The target was the RNA-binding protein KhpA from an Acidobacteriota bacterium.

Target sequence: MSRSRDVVEVIAQTLADRADNVTVAERDGGDVTHIELSTAGHDLGRMIGRQGRTAAAIRTLAELAESDERRVSVDIVDTP

Starting nanobody, numbered sequentially along the chain: EVQLVESGGGLVQAGGSLRLSCVASGIIFSMLIVAWYRQPPGNERDWVATIVRDLTLYADSVKGRFTVSRDNAKNTLYLQMNSLEPEDTATYYCWDVLEYIWGQGTLVTVSS

Predicted starting complex, target first:
Amino acid sequence: MSRSRDVVEVIAQTLADRADNVTVAERDGGDVTHIELSTAGHDLGRMIGRQGRTAAAIRTLAELAESDERRVSVDIVDTP
Amino acid sequence: EVQLVESGGGLVQAGGSLRLSCVASGIIFSMLIVAWYRQPPGNERDWVATIVRDLTLYADSVKGRFTVSRDNAKNTLYLQMNSLEPEDTATYYCWDVLEYIWGQGTLVTVSS
Repeated sequence: MSRSRDVVEVIAQTLADRADNVTVAERDGGDVTHIELSTAGHDLGRMIGRQGRTAAAIRTLAELAESDERRVSVDIVDTP
Repeated sequence: EVQLVESGGGLVQAGGSLRLSCVASGIIFSMLIVAWYRQPPGNERDWVATIVRDLTLYADSVKGRFTVSRDNAKNTLYLQMNSLEPEDTATYYCWDVLEYIWGQGTLVTVSS
């Protein structure tokens, strides 16, 4: 698993009511690492933050963790 | 309001060490995601290190020489800088990632 995926998971688990509310999946898209953060609906606002600032921070840190400077795509979604 | 104050900068010879502090107030520190950045003279701010809970990340240029840690009881983030080089000369800032708050910075000058 990539360091970017681990960073997203740690941040999300820190923000969530329960660590179990969080699932982070990774897909390798060649030039792009695709990360999907799934969380319980009542935690979704915490992952997005005021004006999207938390989501932006998560994306920035995921990109910084990527050692080969590949693009990182982070999708933050509600768990169905 | 969250406020961040950096301290511990100064003049040091190459090969020396410094320990920077970033003191947070106005929020529960254990919930903070904080990063260290530095701005060399005449350049943009560069990322140095980040700490989230027990996860630490470092820029390649400082890995093995710098260590980030925190003391939640004191609401303080530390940056231990060892084996300093002249290129480490910069103003060092701590940054609260979630609140978009920067400290005022502390200057580190490393002479050869």

All structures and outcomes described here were computed rather than measured, and real binding may differ.

The first variant combined R53F in the nanobody's CDR2 with Y100R in CDR3. Binder R53 had rested on target V10, and Y100 on the target's own R53. The variant was predicted to associate far less readily than its parent, the starting design. It had no reliable pose, though an arginine facing another arginine may have caused repulsion.

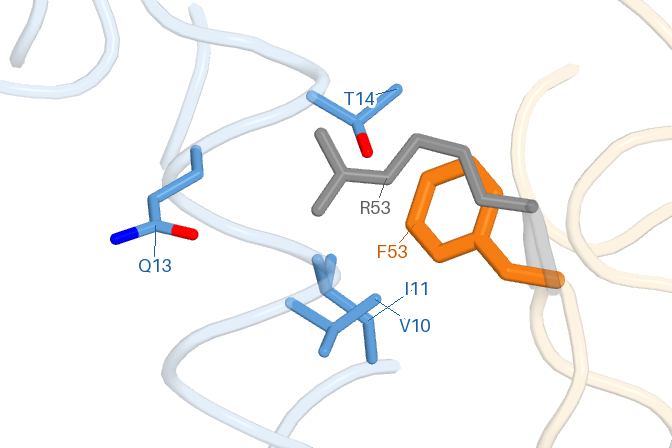
R53F near target V10, I11, Q13 and T14, with the old side chain gray, the new one orange and target residues blue. Here and below, any dashes link polar atoms that lie close in one sampled model; some don't hold up in repeat predictions, and the text doesn't count them.

Next came I33V in CDR1, where isoleucine lay against target I11, and R53K, facing target V10. Introducing them gave no real shift in predicted binding, so the parent stayed. K53 still leaned on V10, as another long, positive side chain might, while the shorter V33 only grazed target I11 and L61.

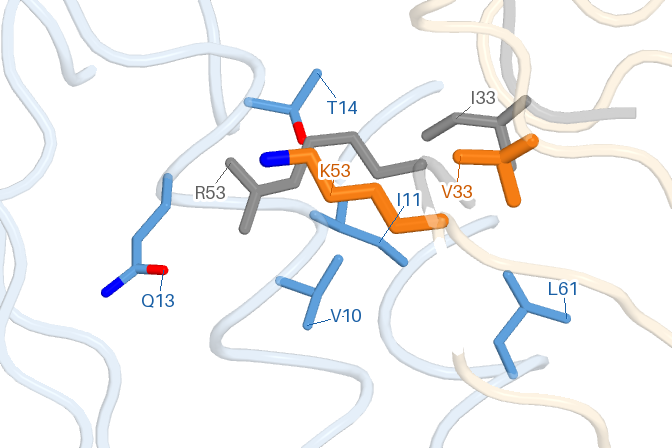
R53K and I33V near target V10, I11, Q13, T14 and L61.

R53M, T56Q and L57I all fell in CDR2. R53 had contacted target V10, T56 had brushed target R3, and L57 had covered target V7 and A65. The computed change in binding was a decrease. The complex could not be modelled with confidence, leaving the cause open.

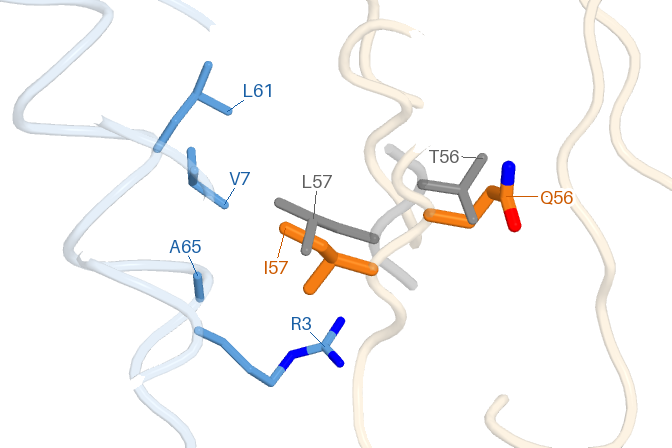
L57I and T56Q beside target R3, V7, L61 and A65.

L55I in CDR2 was paired with L98M and Y100F in CDR3. The old residues had touched target V7 and V10, target L15, and target R53, respectively. In short, the prediction was little change, and the parent was kept. All those contacts survived, with I55 also reaching target D6 and M98 target T54. Similar side chains apparently did similar work.

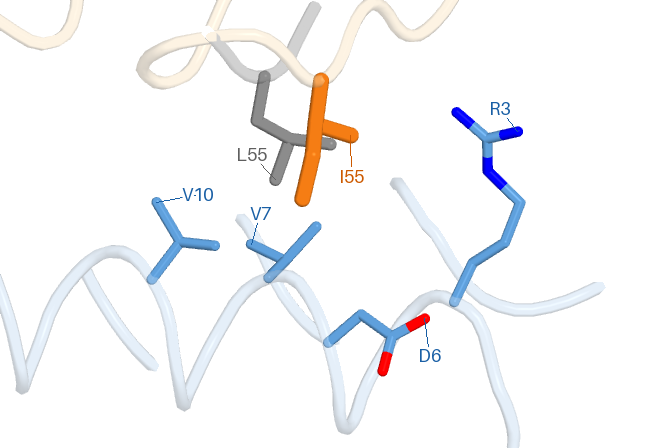
L55I beside target R3, D6, V7 and V10.

The next replacements were I33F, T50I and L57F. I33 had sat on target I11, T50 in CDR2 on target L61, and L57 on target V7 and A65. This variant was predicted to associate more readily and became the parent. F33 added target T14, I50 added target L64 and A65, and F57 added target R3. Unchanged binder residues gained too, V52 reaching target V7 and R53 target T14. Larger or less polar side chains probably covered the hydrophobic helical surface more fully, though no single replacement could be credited.

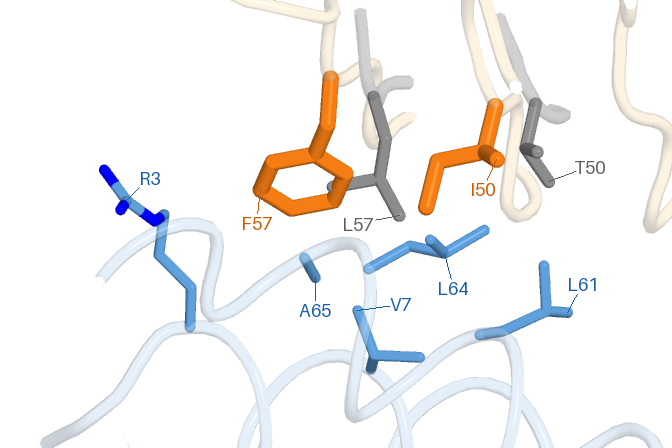
L57F and T50I among target R3, V7, L61, L64 and A65.

R53A, L55M and F57L followed. Binder R53 had lain against target V10 and T14, hydrogen bonding to the latter. L55 had spanned target D6, V7 and V10, and F57 target R3, V7 and A65. Making these replacements brought a decline in predicted binding. M55 kept leucine's partners, but A53 lost the hydrogen bond and L57 held only A65. Binder I50 and V52 also lost contacts. New CDR1 packing on target T14 and L15 apparently could not offset the two shortened side chains.

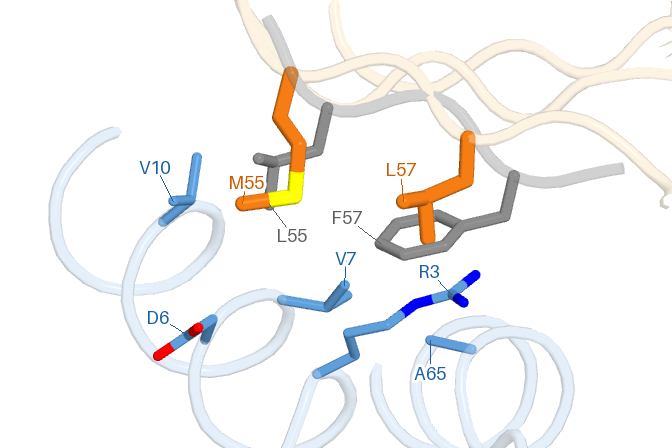
L55M and F57L near target R3, D6, V7, V10 and A65.

Another variant carried F33L, F57Y and V97L. F33 had covered target I11 and T14, F57 target R3, V7 and A65, and V97 in CDR3 target A57 and L61. The modelled change in binding was a large decrease. No dependable pose emerged. A smaller residue at 33, an added hydroxyl at 57 or extra bulk at 97 could each have disturbed the fit.

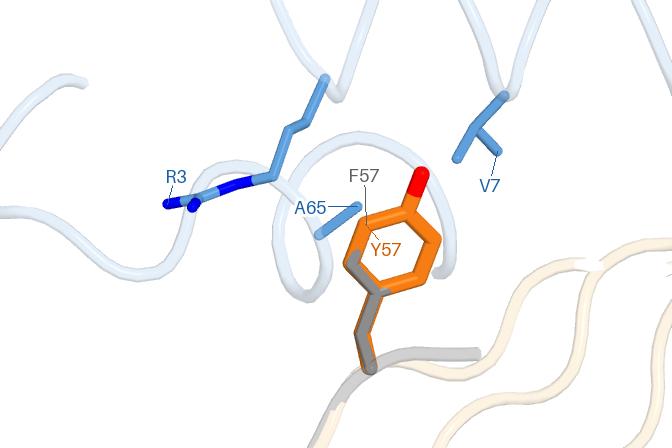
F57Y, laid onto the parent's pose, with target R3, V7 and A65.

S30K altered a CDR1 residue with no lasting target contact, and L98I one that lay against target T54 in this parent. The short version was better predicted binding, and both replacements were carried forward. K30 made no stable contact either, and I98 only skimmed target T54 and A57, so the contacts did not explain the gain.

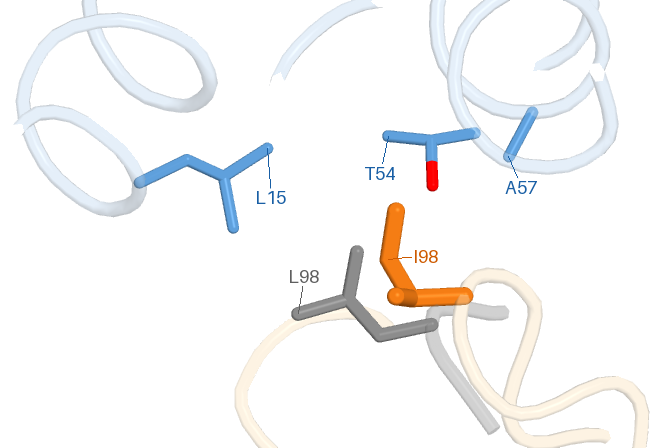
L98I near target L15, T54 and A57.

R53K, F57M and Y100S replaced the binder's hydrogen-bond partner for target T14, its ring over target R3, V7 and A65, and its ring against target R53. The variant was expected to associate far less readily than the parent. K53 and M57 kept their neighbors, but the hydrogen bond vanished and S100 had no consistent contact. Binder I50 also left target A65, and L55 left target V7. Losing two rings and a polar link plausibly loosened the interface.

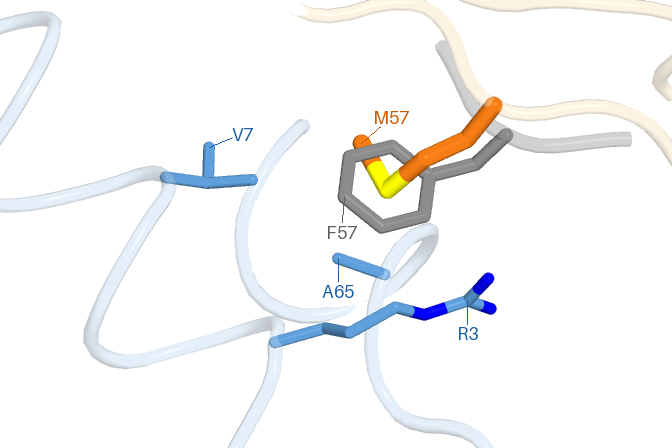
F57M beside target R3, V7 and A65.

Y100S appeared again with V52L and L55M. V52 had nestled among target V7, V10, I11 and L61, L55 had touched target D6, V7 and V10, and Y100 target R53. Introducing the three produced a steep decline in predicted binding. S100 did reach target R53, but L52 retained only V7, M55 only D6, and binder I50 lost target L64 and A65. Despite new CDR3 contacts, leucine may have been too large for valine's site, lifting CDR2 away.

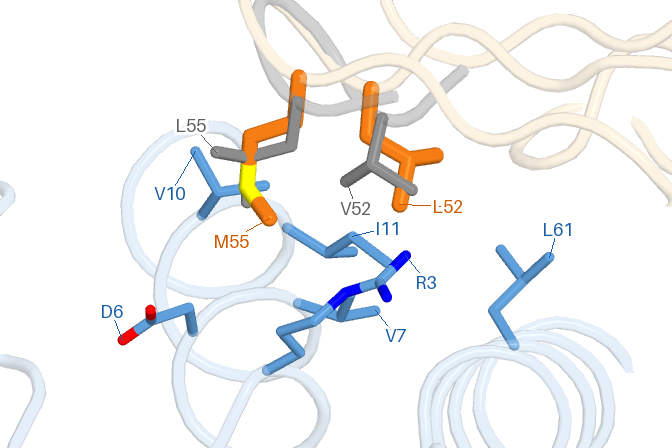
V52L and L55M among target R3, D6, V7, V10, I11 and L61.

L32F, F57I and V97T came next. L32 in CDR1 had grazed target T14, F57 had covered target R3, V7 and A65, and V97 target A57 and L61. The computed change in binding was a sharp decrease. F32 settled onto T14, but I57 lost V7, T97 lost A57, and binder V52 and L55 shed contacts. Removing the ring and placing a hydroxyl beside a hydrophobic patch may both have contributed.

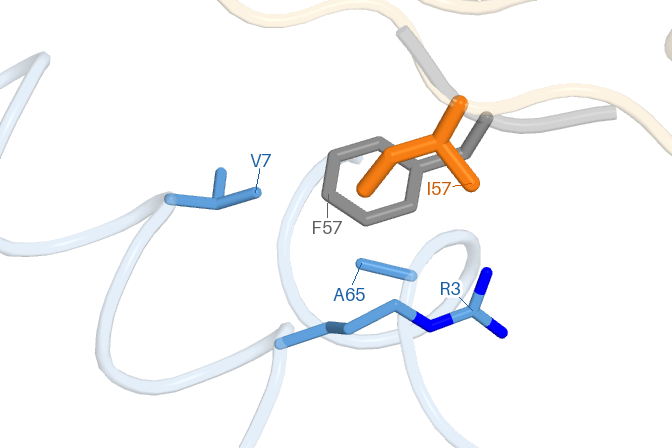
F57I beside target R3, V7 and A65.

L55V was combined with Y58F, also in CDR2, and Y100F. L55 had lain across target D6, V7 and V10, Y58 had brushed target S67, and Y100 had rested on target R53. In brief, much weaker binding was predicted. The nanobody shifted, making some new contacts, but V55 held only V10, both new phenylalanines made glancing contact, and binder V52 lost target V7 and L61. Since Y100F had been tolerated in an earlier combination, the shorter V55 was a plausible suspect.

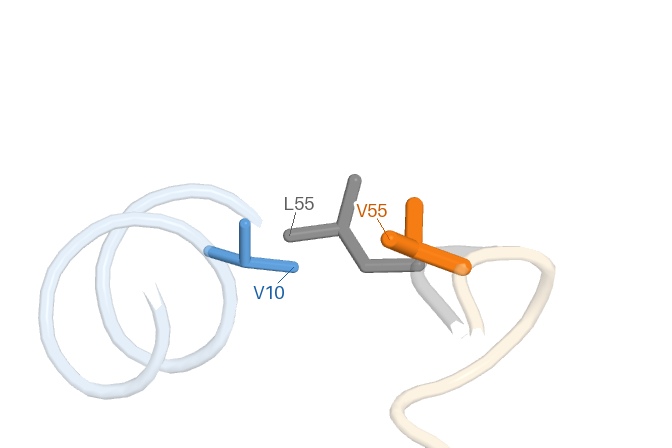
L55V with target V10, the old binder laid onto the new pose.

V52A and L55F changed two binder residues that shared target V7 and V10, with V52 also touching target I11 and L61, and L55 target D6. This variant was predicted to associate far less readily than the parent. The pose moved, A52 scarcely reached V10, and F55 lost V7. Alanine probably left a gap that the nearby ring could not fill.

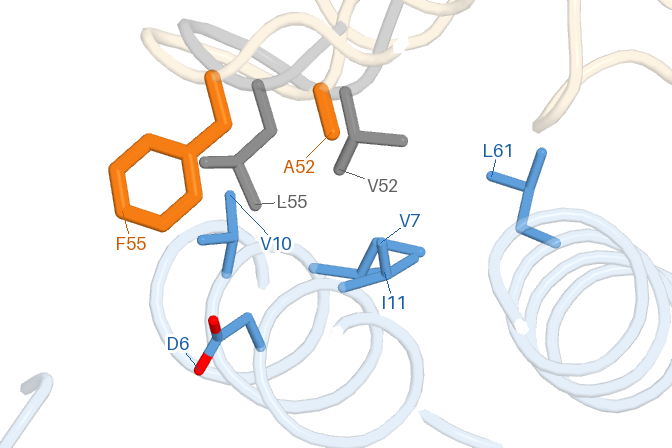
V52A and L55F near target D6, V7, V10, I11 and L61.

V52M and F57I altered the same valine, amid target V7, V10, I11 and L61, and the ring over target R3, V7 and A65. Together they gave a large decline in predicted binding. No trustworthy pose was found, but the result fitted a preference for valine's compact shape at 52 and phenylalanine's broad face at 57.

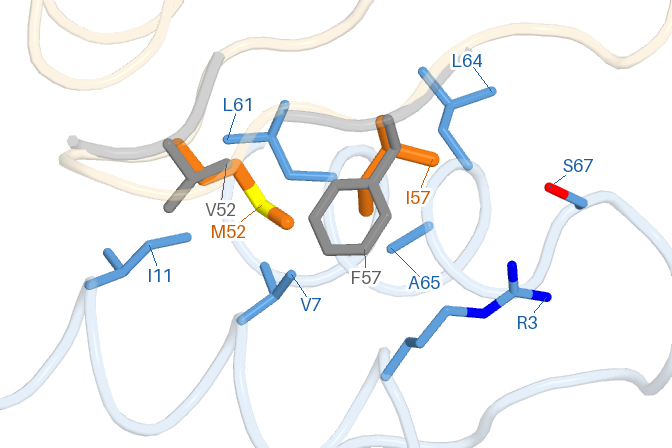
V52M and F57I, laid onto the parent's pose, with target R3, V7, I11, L61, L64, A65 and S67.

I28G and F29Y changed CDR1 residues without persistent target contacts, while Y100D replaced the ring against target R53. The modelled change in binding was an increase, and this variant became the parent. G28 and Y29 still made no lasting contact, whereas D100 formed a salt bridge with target R53. That charge pairing was the most visible explanation, although indirect effects from CDR1 could not be excluded.

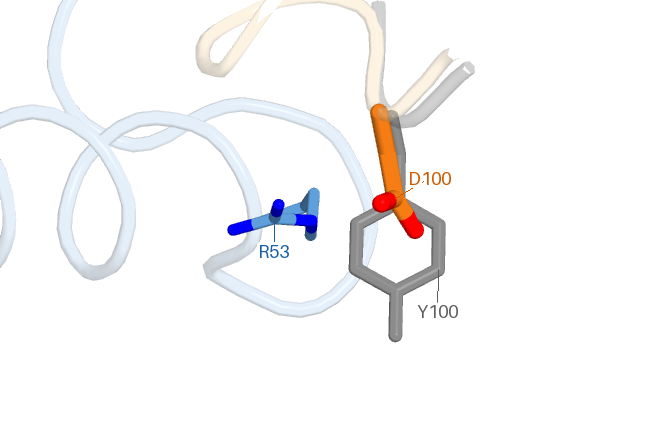
Y100D facing target R53.

F33Y, I98Y and D100E were then tested. F33 had covered target I11 and T14, I98 had skimmed target I11, T54 and A57, and D100 had paired with target R53. The short version was far worse predicted binding. The model gave no convincing pose. Glutamate preserved the charge, so its extra length or crowding by the tyrosines may have been responsible.

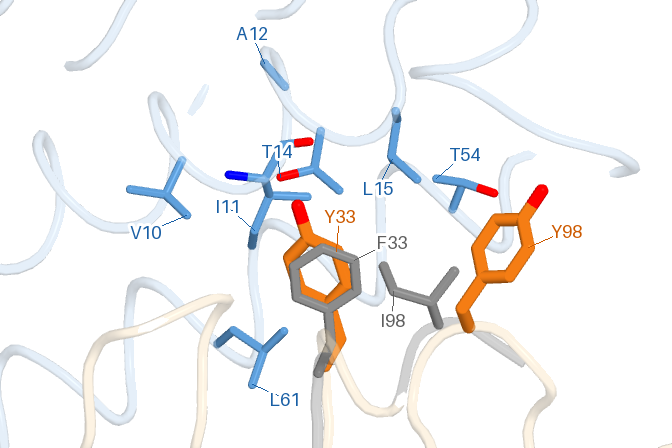
F33Y and I98Y, laid onto the parent's pose, with target V10, I11, A12, T14, L15, T54 and L61.

The best design carried I28G, F29Y, S30K, I33F, T50I, L57F, L98I and Y100D. It had a confidently modelled interface and was predicted to bind far better than the starting nanobody.

Final sequence: EVQLVESGGGLVQAGGSLRLSCVASGIGYKMLFVAWYRQPPGNERDWVAIIVRDLTFYADSVKGRFTVSRDNAKNTLYLQMNSLEPEDTATYYCWDVIEDIWGQGTLVTVSS

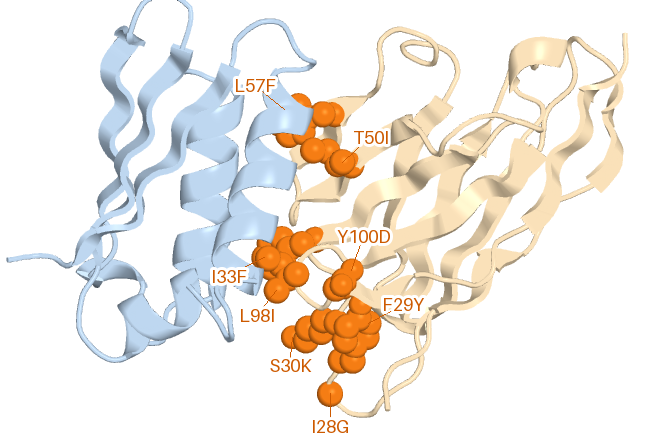
The final complex, with the target pale blue, the binder pale orange and side chains that differ from the start as orange spheres.

The predictions favored close hydrophobic coverage of the target's helices. Binder F33 and F57 supplied rings over target I11 and T14 and over target R3, V7 and A65. Compact V52 and longer L55 covered target V7 and V10, while W47, I50, W95 and V97 shared the surface formed by target A57, T60, L61, L64 and A65. Two polar links completed the interface: a hydrogen bond from binder R53 to target T14, and a salt bridge from binder D100 to target R53.

Although always tested in combination, the changes that the predictions disfavored were resizing V52, shortening L55, replacing V97, exchanging either phenylalanine even for tyrosine, removing the positive charge at binder position 53, and placing arginine or serine opposite the target's R53.